Q: The target is a (2Fe-2S) ferredoxin domain-containing protein from Bdellovibrio.

Target sequence: MKHEENPWSKGIVLICTKCHKSISPKLLEEEGNSADNLKMFLKKSFKESGDGSKIRVVTTSCLDVCIDDTQAVTFASTEGETETFAIHPEKDREKLLKHLYQKIK

Starting nanobody, numbered sequentially: QVQLQESGGGLVQAGGSLRLSCAASGNTSSIFRMGWYRQAPGKEREFVAGILFSNTKYADSVKGRFTISRDNAKNTVYLQMNSLKPEDTAVYYCAADLIESEPLYWGQGTQVTVSS

Folding the sequences together gives this model.
Amino acid sequence: MKHEENPWSKGIVLICTKCHKSISPKLLEEEGNSADNLKMFLKKSFKESGDGSKIRVVTTSCLDVCIDDTQAVTFASTEGETETFAIHPEKDREKLLKHLYQKIK
Amino acid sequence: QVQLQESGGGLVQAGGSLRLSCAASGNTSSIFRMGWYRQAPGKEREFVAGILFSNTKYADSVKGRFTISRDNAKNTVYLQMNSLKPEDTAVYYCAADLIESEPLYWGQGTQVTVSS
């Protein structure tokens, strides 16, 4: 077994695709899966800030964190800490982004 | 830490245009988001426009008339104000939201006066 260096130097963001089914449609303004929309927002932001090599954003199957009307998101740091959030995927996305910048600086 | 300097205000007739600038200096790498607020005499300061990288947001009262943009090389944010109305008369403030700070940082403001 050969160890490889992570291509992302600070961490990885995991966004549950299954949470969308438990979010009331009236709470969302965007069409499409809330996890995919949130992923695109975060990836675009990190690309524009020049931080794309520090942090990877992926969608995944259920994280066992889905709470009604919320989007589950986990951040796993290369320093070993793990944080899990239940957020509004549209209203809280800028707050989440700000928090992630604090973690990768 | 961060200093914000507005410019571009003035007197303009209704239907006219102005372009406001906000130059940021100091620890500009800590800036998360920038925006414009305004305060008319006797009223509360209200949000006008904000920019977070390529994401822009506008107050309903200015949508379609105002455009916020950014020049990263100059650390400068602009507010292009078109089709100005007398009700747009206010002091316009540049604001910065810093990564490690909760309170907004404010510029000194620039007066915009729209005459009928």

All structures and changes in binding here are predicted, not measured.

In the first trial, do the binder mutations Phe32→Gln and Ser54→Tyr favour complex formation?

A: They are predicted to disfavour it. In the parent, CDR1's Phe32 packs against target Leu97, Lys98 and Tyr101, while CDR2's Ser54 hydrogen-bonds to target Lys44 and Glu48. The variant has no reliable placement. Glutamine may cover the greasy patch poorly, or tyrosine may crowd the serine's site.

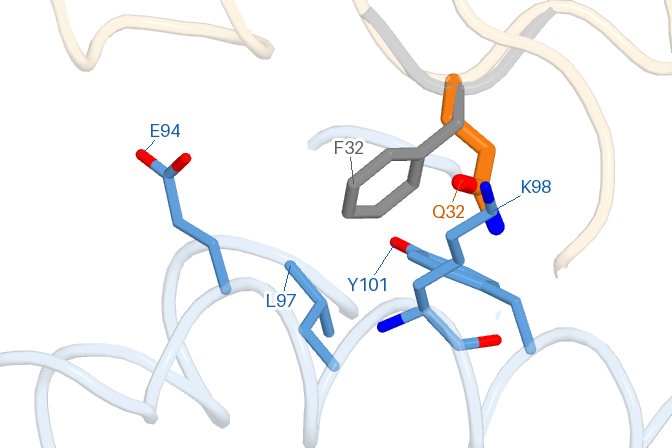
Phe32→Gln overlaid on the parent's pose, with the old side chain gray, the new one orange, and target Leu97, Lys98 and Tyr101 blue. The close-ups each come from a single predicted structure, whose polar contacts are dashed; the text follows the consensus of the predictions, so the two can differ.

Q: Briefly: Ser54→Trp with Leu98→Trp, and binding?

A: The pair is predicted to impair it. Binder Leu98, in CDR3, hydrogen-bonds through its backbone to target Lys98. Tryptophan could in principle keep that bond, but the docking becomes uncertain, perhaps because either large ring is hard to accommodate.

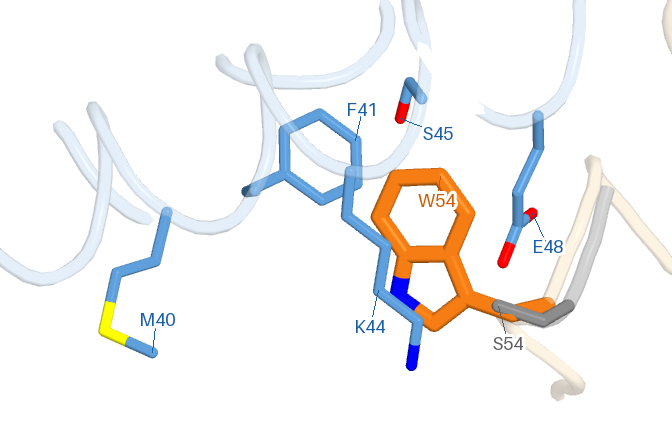
Ser54→Trp overlaid on the parent's pose, near target Phe41, Lys44 and Glu48.

Q: What happens to binding with Ser54→Leu and Ser101→Thr?

A: Predicted binding gets weaker, with no dependable pose. Binder Ser101 also reaches target Lys98 through its backbone, and threonine is a mild substitution. Leucine lacks serine's hydroxyl and adds bulk, so position 54 is the likelier cause.

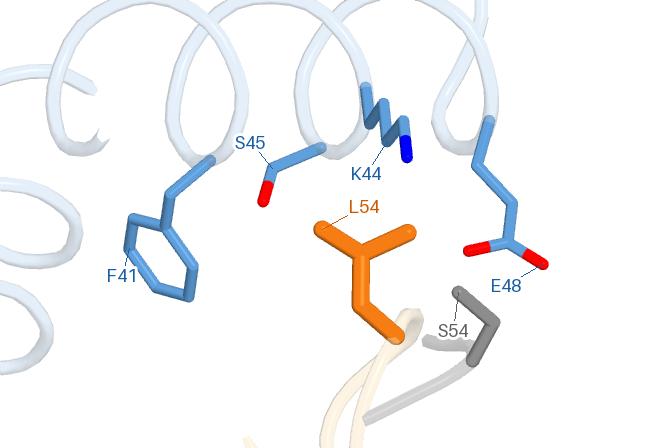
Ser54→Leu beside target Lys44, Ser45 and Glu48.

Q: Do Leu52→Ile and Asp97→Glu impair binding?

A: No, predicted binding improves, and this becomes the parent. Binder Glu97 keeps aspartate's salt bridge to target Lys98 and also packs against it, plausibly thanks to the extra methylene. Ile52 still touches target Glu94 but loses leucine's contact with target Leu97. Binder Asn55 gains a hydrogen bond to target Ser45. Neither mutation can be credited alone.

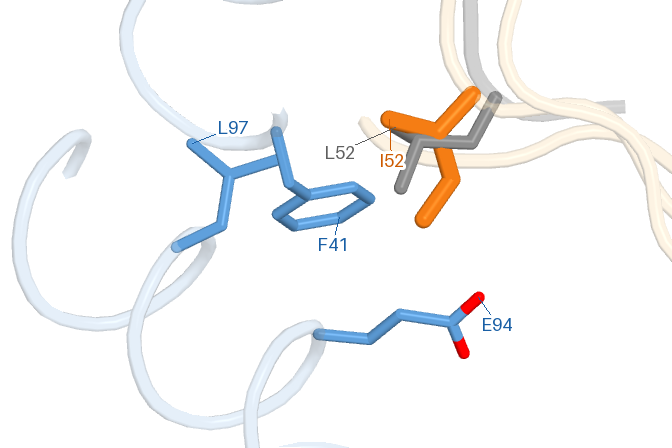
Leu52→Ile with target Phe41, Glu94 and Leu97.

Q: Is the complex favoured or disfavoured by Phe32→Tyr and Lys57→Asn?

A: Strongly disfavoured, by prediction, and no convincing arrangement emerges. Binder Lys57 packs against target Glu94 and forms a salt bridge with it; asparagine is neutral and probably too short to substitute. Tyr32 keeps a ring, but its hydroxyl may be unwelcome near target Leu97.

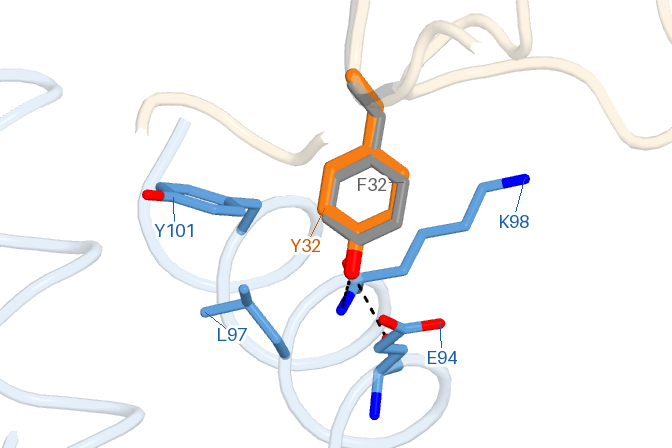
Phe32→Tyr with target Leu97, Lys98 and Tyr101.

Q: And the effect of Phe32→Asn with Phe53→Thr?

A: A large predicted loss of binding. The parent's Phe53 lies against target Glu48, Ser49 and Tyr101, so both phenylalanines touch that tyrosine. Small polar replacements probably leave too little packing surface, and the binder cannot be placed with confidence.

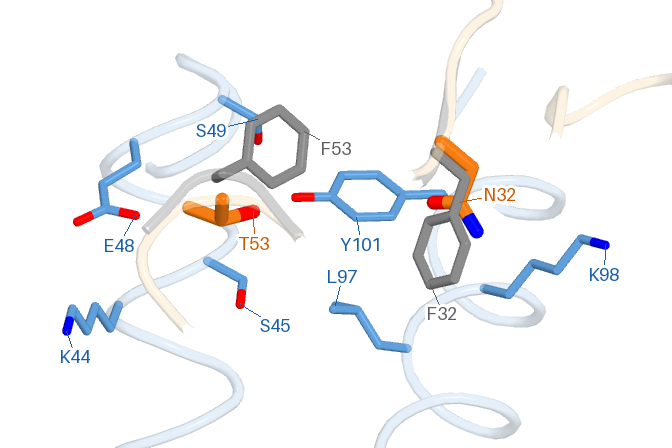
Phe32→Asn and Phe53→Thr overlaid on the parent's pose, near target Glu48, Leu97 and Tyr101.

Q: What happens if we go with Ile99→Arg and Glu100→Ile?

A: Binding is expected to get much weaker, and the pose is unresolved. Binder Ile99 packs against target Tyr101 and Gln102, with a backbone hydrogen bond to the latter, whereas Glu100 only grazes target Gln102 and Lys105. Losing Ile99's packing seems the greater risk, though adding a positive charge and removing a negative one near target lysines may also hurt.

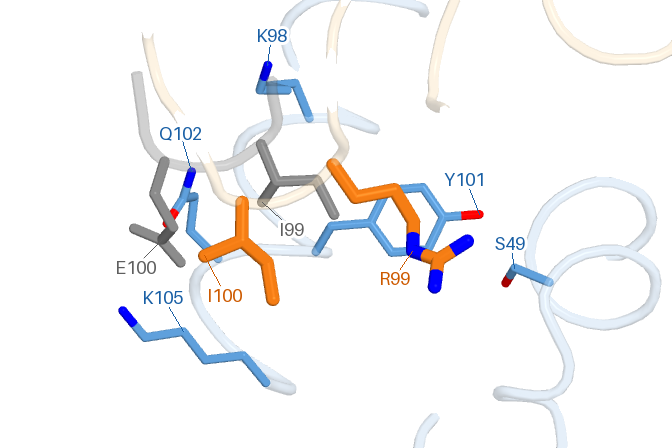
Ile99→Arg and Glu100→Ile near target Tyr101, Gln102 and Lys105.

Q: Do Phe32→Gln and Phe53→Val impair binding?

A: Yes, severely in the prediction, leaving no trustworthy pose. Valine is hydrophobic but small, and both rings that meet target Tyr101 are gone. Every Phe32 replacement so far accompanies a predicted loss, which suggests that this ring matters, although it never changes alone.

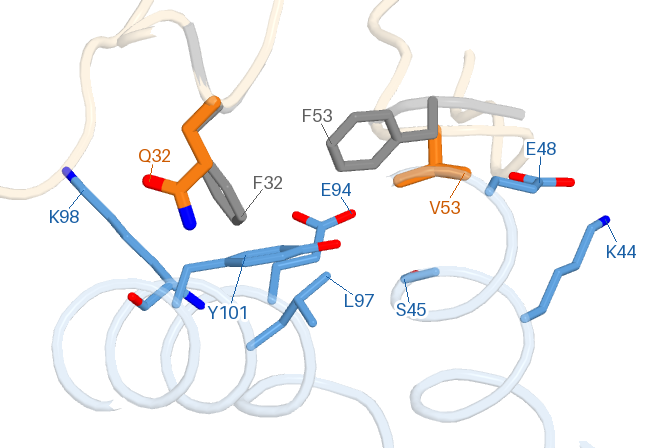
Phe32→Gln and Phe53→Val overlaid on the parent's pose, near target Glu48, Leu97 and Tyr101.

Q: Do Ser54→Gly and Lys57→Tyr favour or disfavour the complex?

A: They are predicted to favour it, and both are carried forward. Gly54 gives up serine's bonds to target Glu48 but bonds to target Lys44 through its backbone. Tyr57 still packs against target Glu94, with a hydrogen bond replacing the salt bridge.

Elsewhere, binder Phe53 gains contact with target Ser45, and binder Glu102 forms a salt bridge with target Lys98. Binder Arg33 loses its salt bridge to target Glu94, and binder Leu98 its backbone bond. Glycine may let the loop settle differently, but the mutations' contributions cannot be separated.

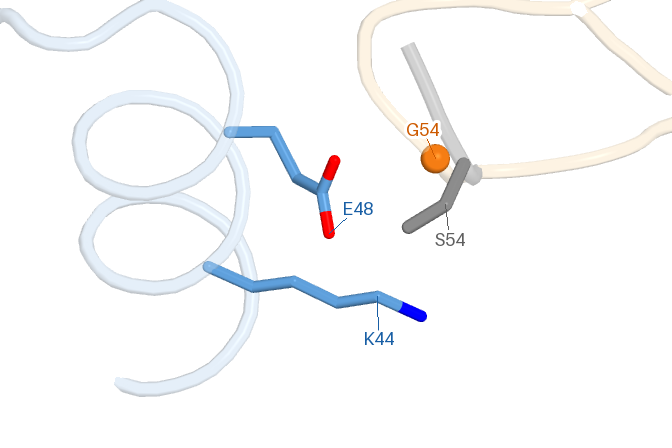
Ser54→Gly beside target Lys44 and Glu48.

Q: Briefly: Gly54→Asp with Ile99→Gly?

A: Predicted binding is badly impaired, with no credible docking. Aspartate would bring a negative charge near target Glu48 and could disturb the backbone bond to target Lys44. Glycine at 99 removes the side chain that packs against target Tyr101 and Gln102. Either could be responsible.

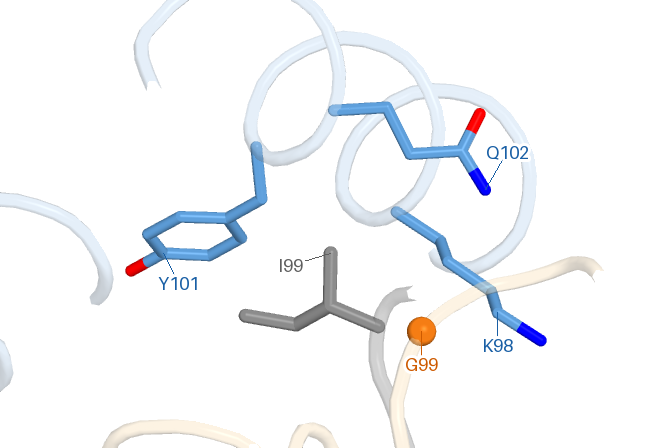
Ile99→Gly overlaid on the parent's pose, near target Lys98, Tyr101 and Gln102.

Q: What becomes of binding with Tyr57→Arg and Ser101→Ala?

A: It is predicted to weaken. Arg57 trades tyrosine's packing and hydrogen bond for a salt bridge with target Glu94, and Ala101 keeps the backbone bond to target Lys98. Binder Arg33 regains its bridge to target Glu94, and binder Asn55 bonds to the backbone of target Phe41. These gains do not explain the loss; perhaps the ring's packing is worth more than exposed charge pairs.

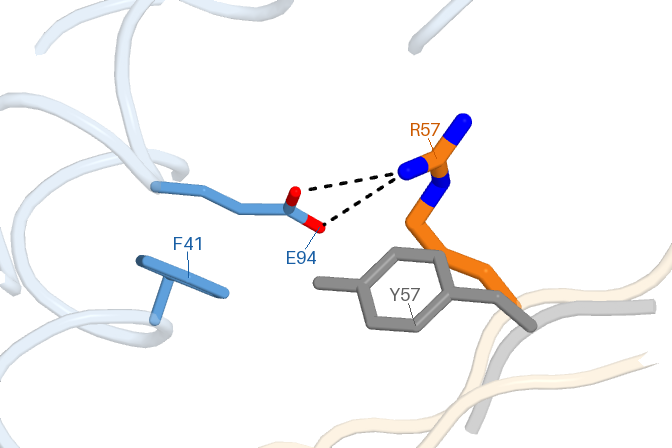
Tyr57→Arg with target Phe41 and Glu94.

Q: Do Phe53→Leu and Glu102→Leu impair binding?

A: Yes, according to the prediction. Leu53 keeps contact with target Ser45 and Ser49 and reaches target Leu97, but leaves target Glu48 and Tyr101. Binder Leu102 cannot form the salt bridge to target Lys98 and makes no lasting contact, while binder Ser101 loses its backbone bond to that lysine. The cost could come from either site.

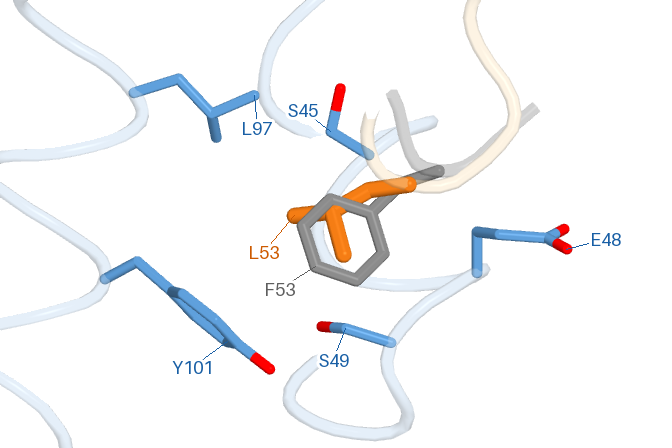
Phe53→Leu among target Ser45, Glu48, Ser49, Leu97 and Tyr101.

Q: Is complex formation favoured by Glu97→Gln and Glu100→Tyr?

A: It is heavily disfavoured in the prediction, and the binder's position becomes uncertain. Gln97 resembles glutamate in shape but lacks the charge for a salt bridge with target Lys98. Binder Glu100 only brushes target Gln102, so the lost bridge is the more obvious suspect, though tyrosine's bulk or the removal of both acids may contribute.

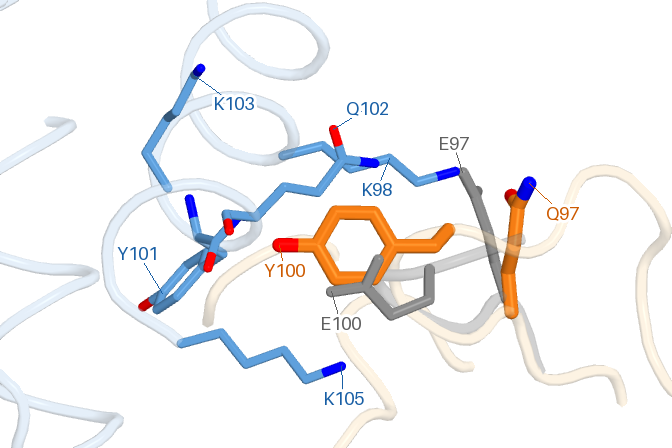
Glu97→Gln and Glu100→Tyr overlaid on the parent's pose, near target Lys98, Gln102 and Lys105.

Q: And the effect of Phe53→Lys with Glu102→Asn?

A: Essentially none on predicted binding, so the parent stays. Binder Lys53 packs against target Ser45, Glu48, Ser49 and Tyr101, as phenylalanine does, presumably using its long hydrocarbon stem. Asn102 replaces the salt bridge to target Lys98 with a hydrogen bond. Position 53 apparently need not be aromatic.

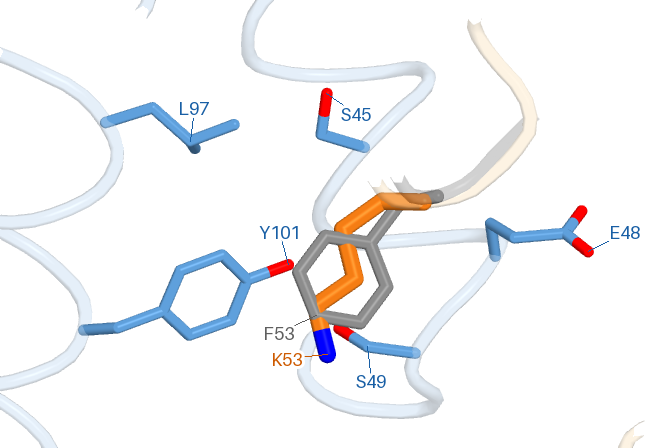
Phe53→Lys among target Ser45, Glu48, Ser49 and Tyr101.

Q: What happens to binding with Arg33→His and Gly54→Tyr?

A: It is expected to fall sharply, and no reliable complex emerges. Binder Arg33 now hardly reaches target Glu94, so histidine has little direct contact to lose. Tyrosine adds a ring where Gly54's backbone meets target Lys44. Crowding there would fit the earlier losses with large residues at 54.

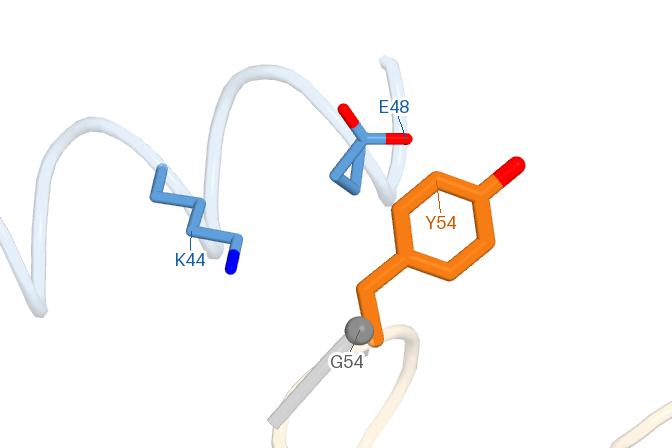
Gly54→Tyr beside target Lys44 and Glu48.

Q: Do Phe53→Pro and Asn55→His impair binding?

A: No, predicted binding improves, and both are kept. Pro53 retains the packing against target Ser45, Glu48, Ser49 and Tyr101 and adds a backbone hydrogen bond to Ser45. His55 keeps asparagine's contact with target Phe41 and its bond to target Ser45, while also bonding to Phe41's backbone and packing against target Lys44.

Binder Gly54 loses its bond to target Lys44, and binder Leu98 recovers its backbone bond to target Lys98. Proline may steady the loop while histidine covers more of the helix, but the gain belongs to the pair.

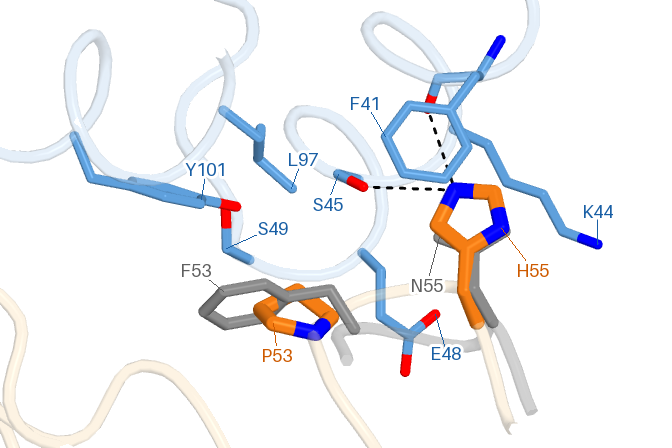
Phe53→Pro and Asn55→His with target Phe41, Lys44, Ser45, Glu48 and Tyr101.

Q: Which design is best overall?

A: That last one, carrying Leu52→Ile, Phe53→Pro, Ser54→Gly, Asn55→His, Lys57→Tyr and Asp97→Glu. It is predicted to bind far better than the start, though its modelled interface is only moderately certain.

Final sequence: QVQLQESGGGLVQAGGSLRLSCAASGNTSSIFRMGWYRQAPGKEREFVAGIIPGHTYYADSVKGRFTISRDNAKNTVYLQMNSLKPEDTAVYYCAAELIESEPLYWGQGTQVTVSS

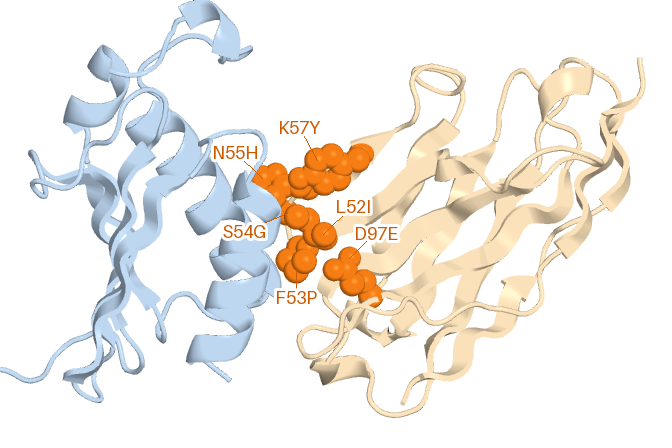
The final complex, with the target pale blue, the binder pale orange, and side chains that differ from the start as orange spheres.

Q: What does this target want from a binder?

A: With the caveat that every mutation comes paired, the predictions favour hydrophobic cover around target Tyr101, from binder Phe32 and Ile99. They also favour an acid at binder position 97, preferably glutamate, facing target Lys98, supported by backbone bonds from binder Leu98 and Ser101.

Along the target helix from Phe41 to Ser49, they favour proline at binder position 53, glycine at 54 and histidine at 55, combining close packing with hydrogen bonds. Against target Glu94, they favour tyrosine at binder position 57, which both packs and hydrogen-bonds.

The predictions argue against bulk or an acid at 54, replacing Phe32 or Ile99, neutralising Glu97, and assuming that more salt bridges mean tighter predicted binding.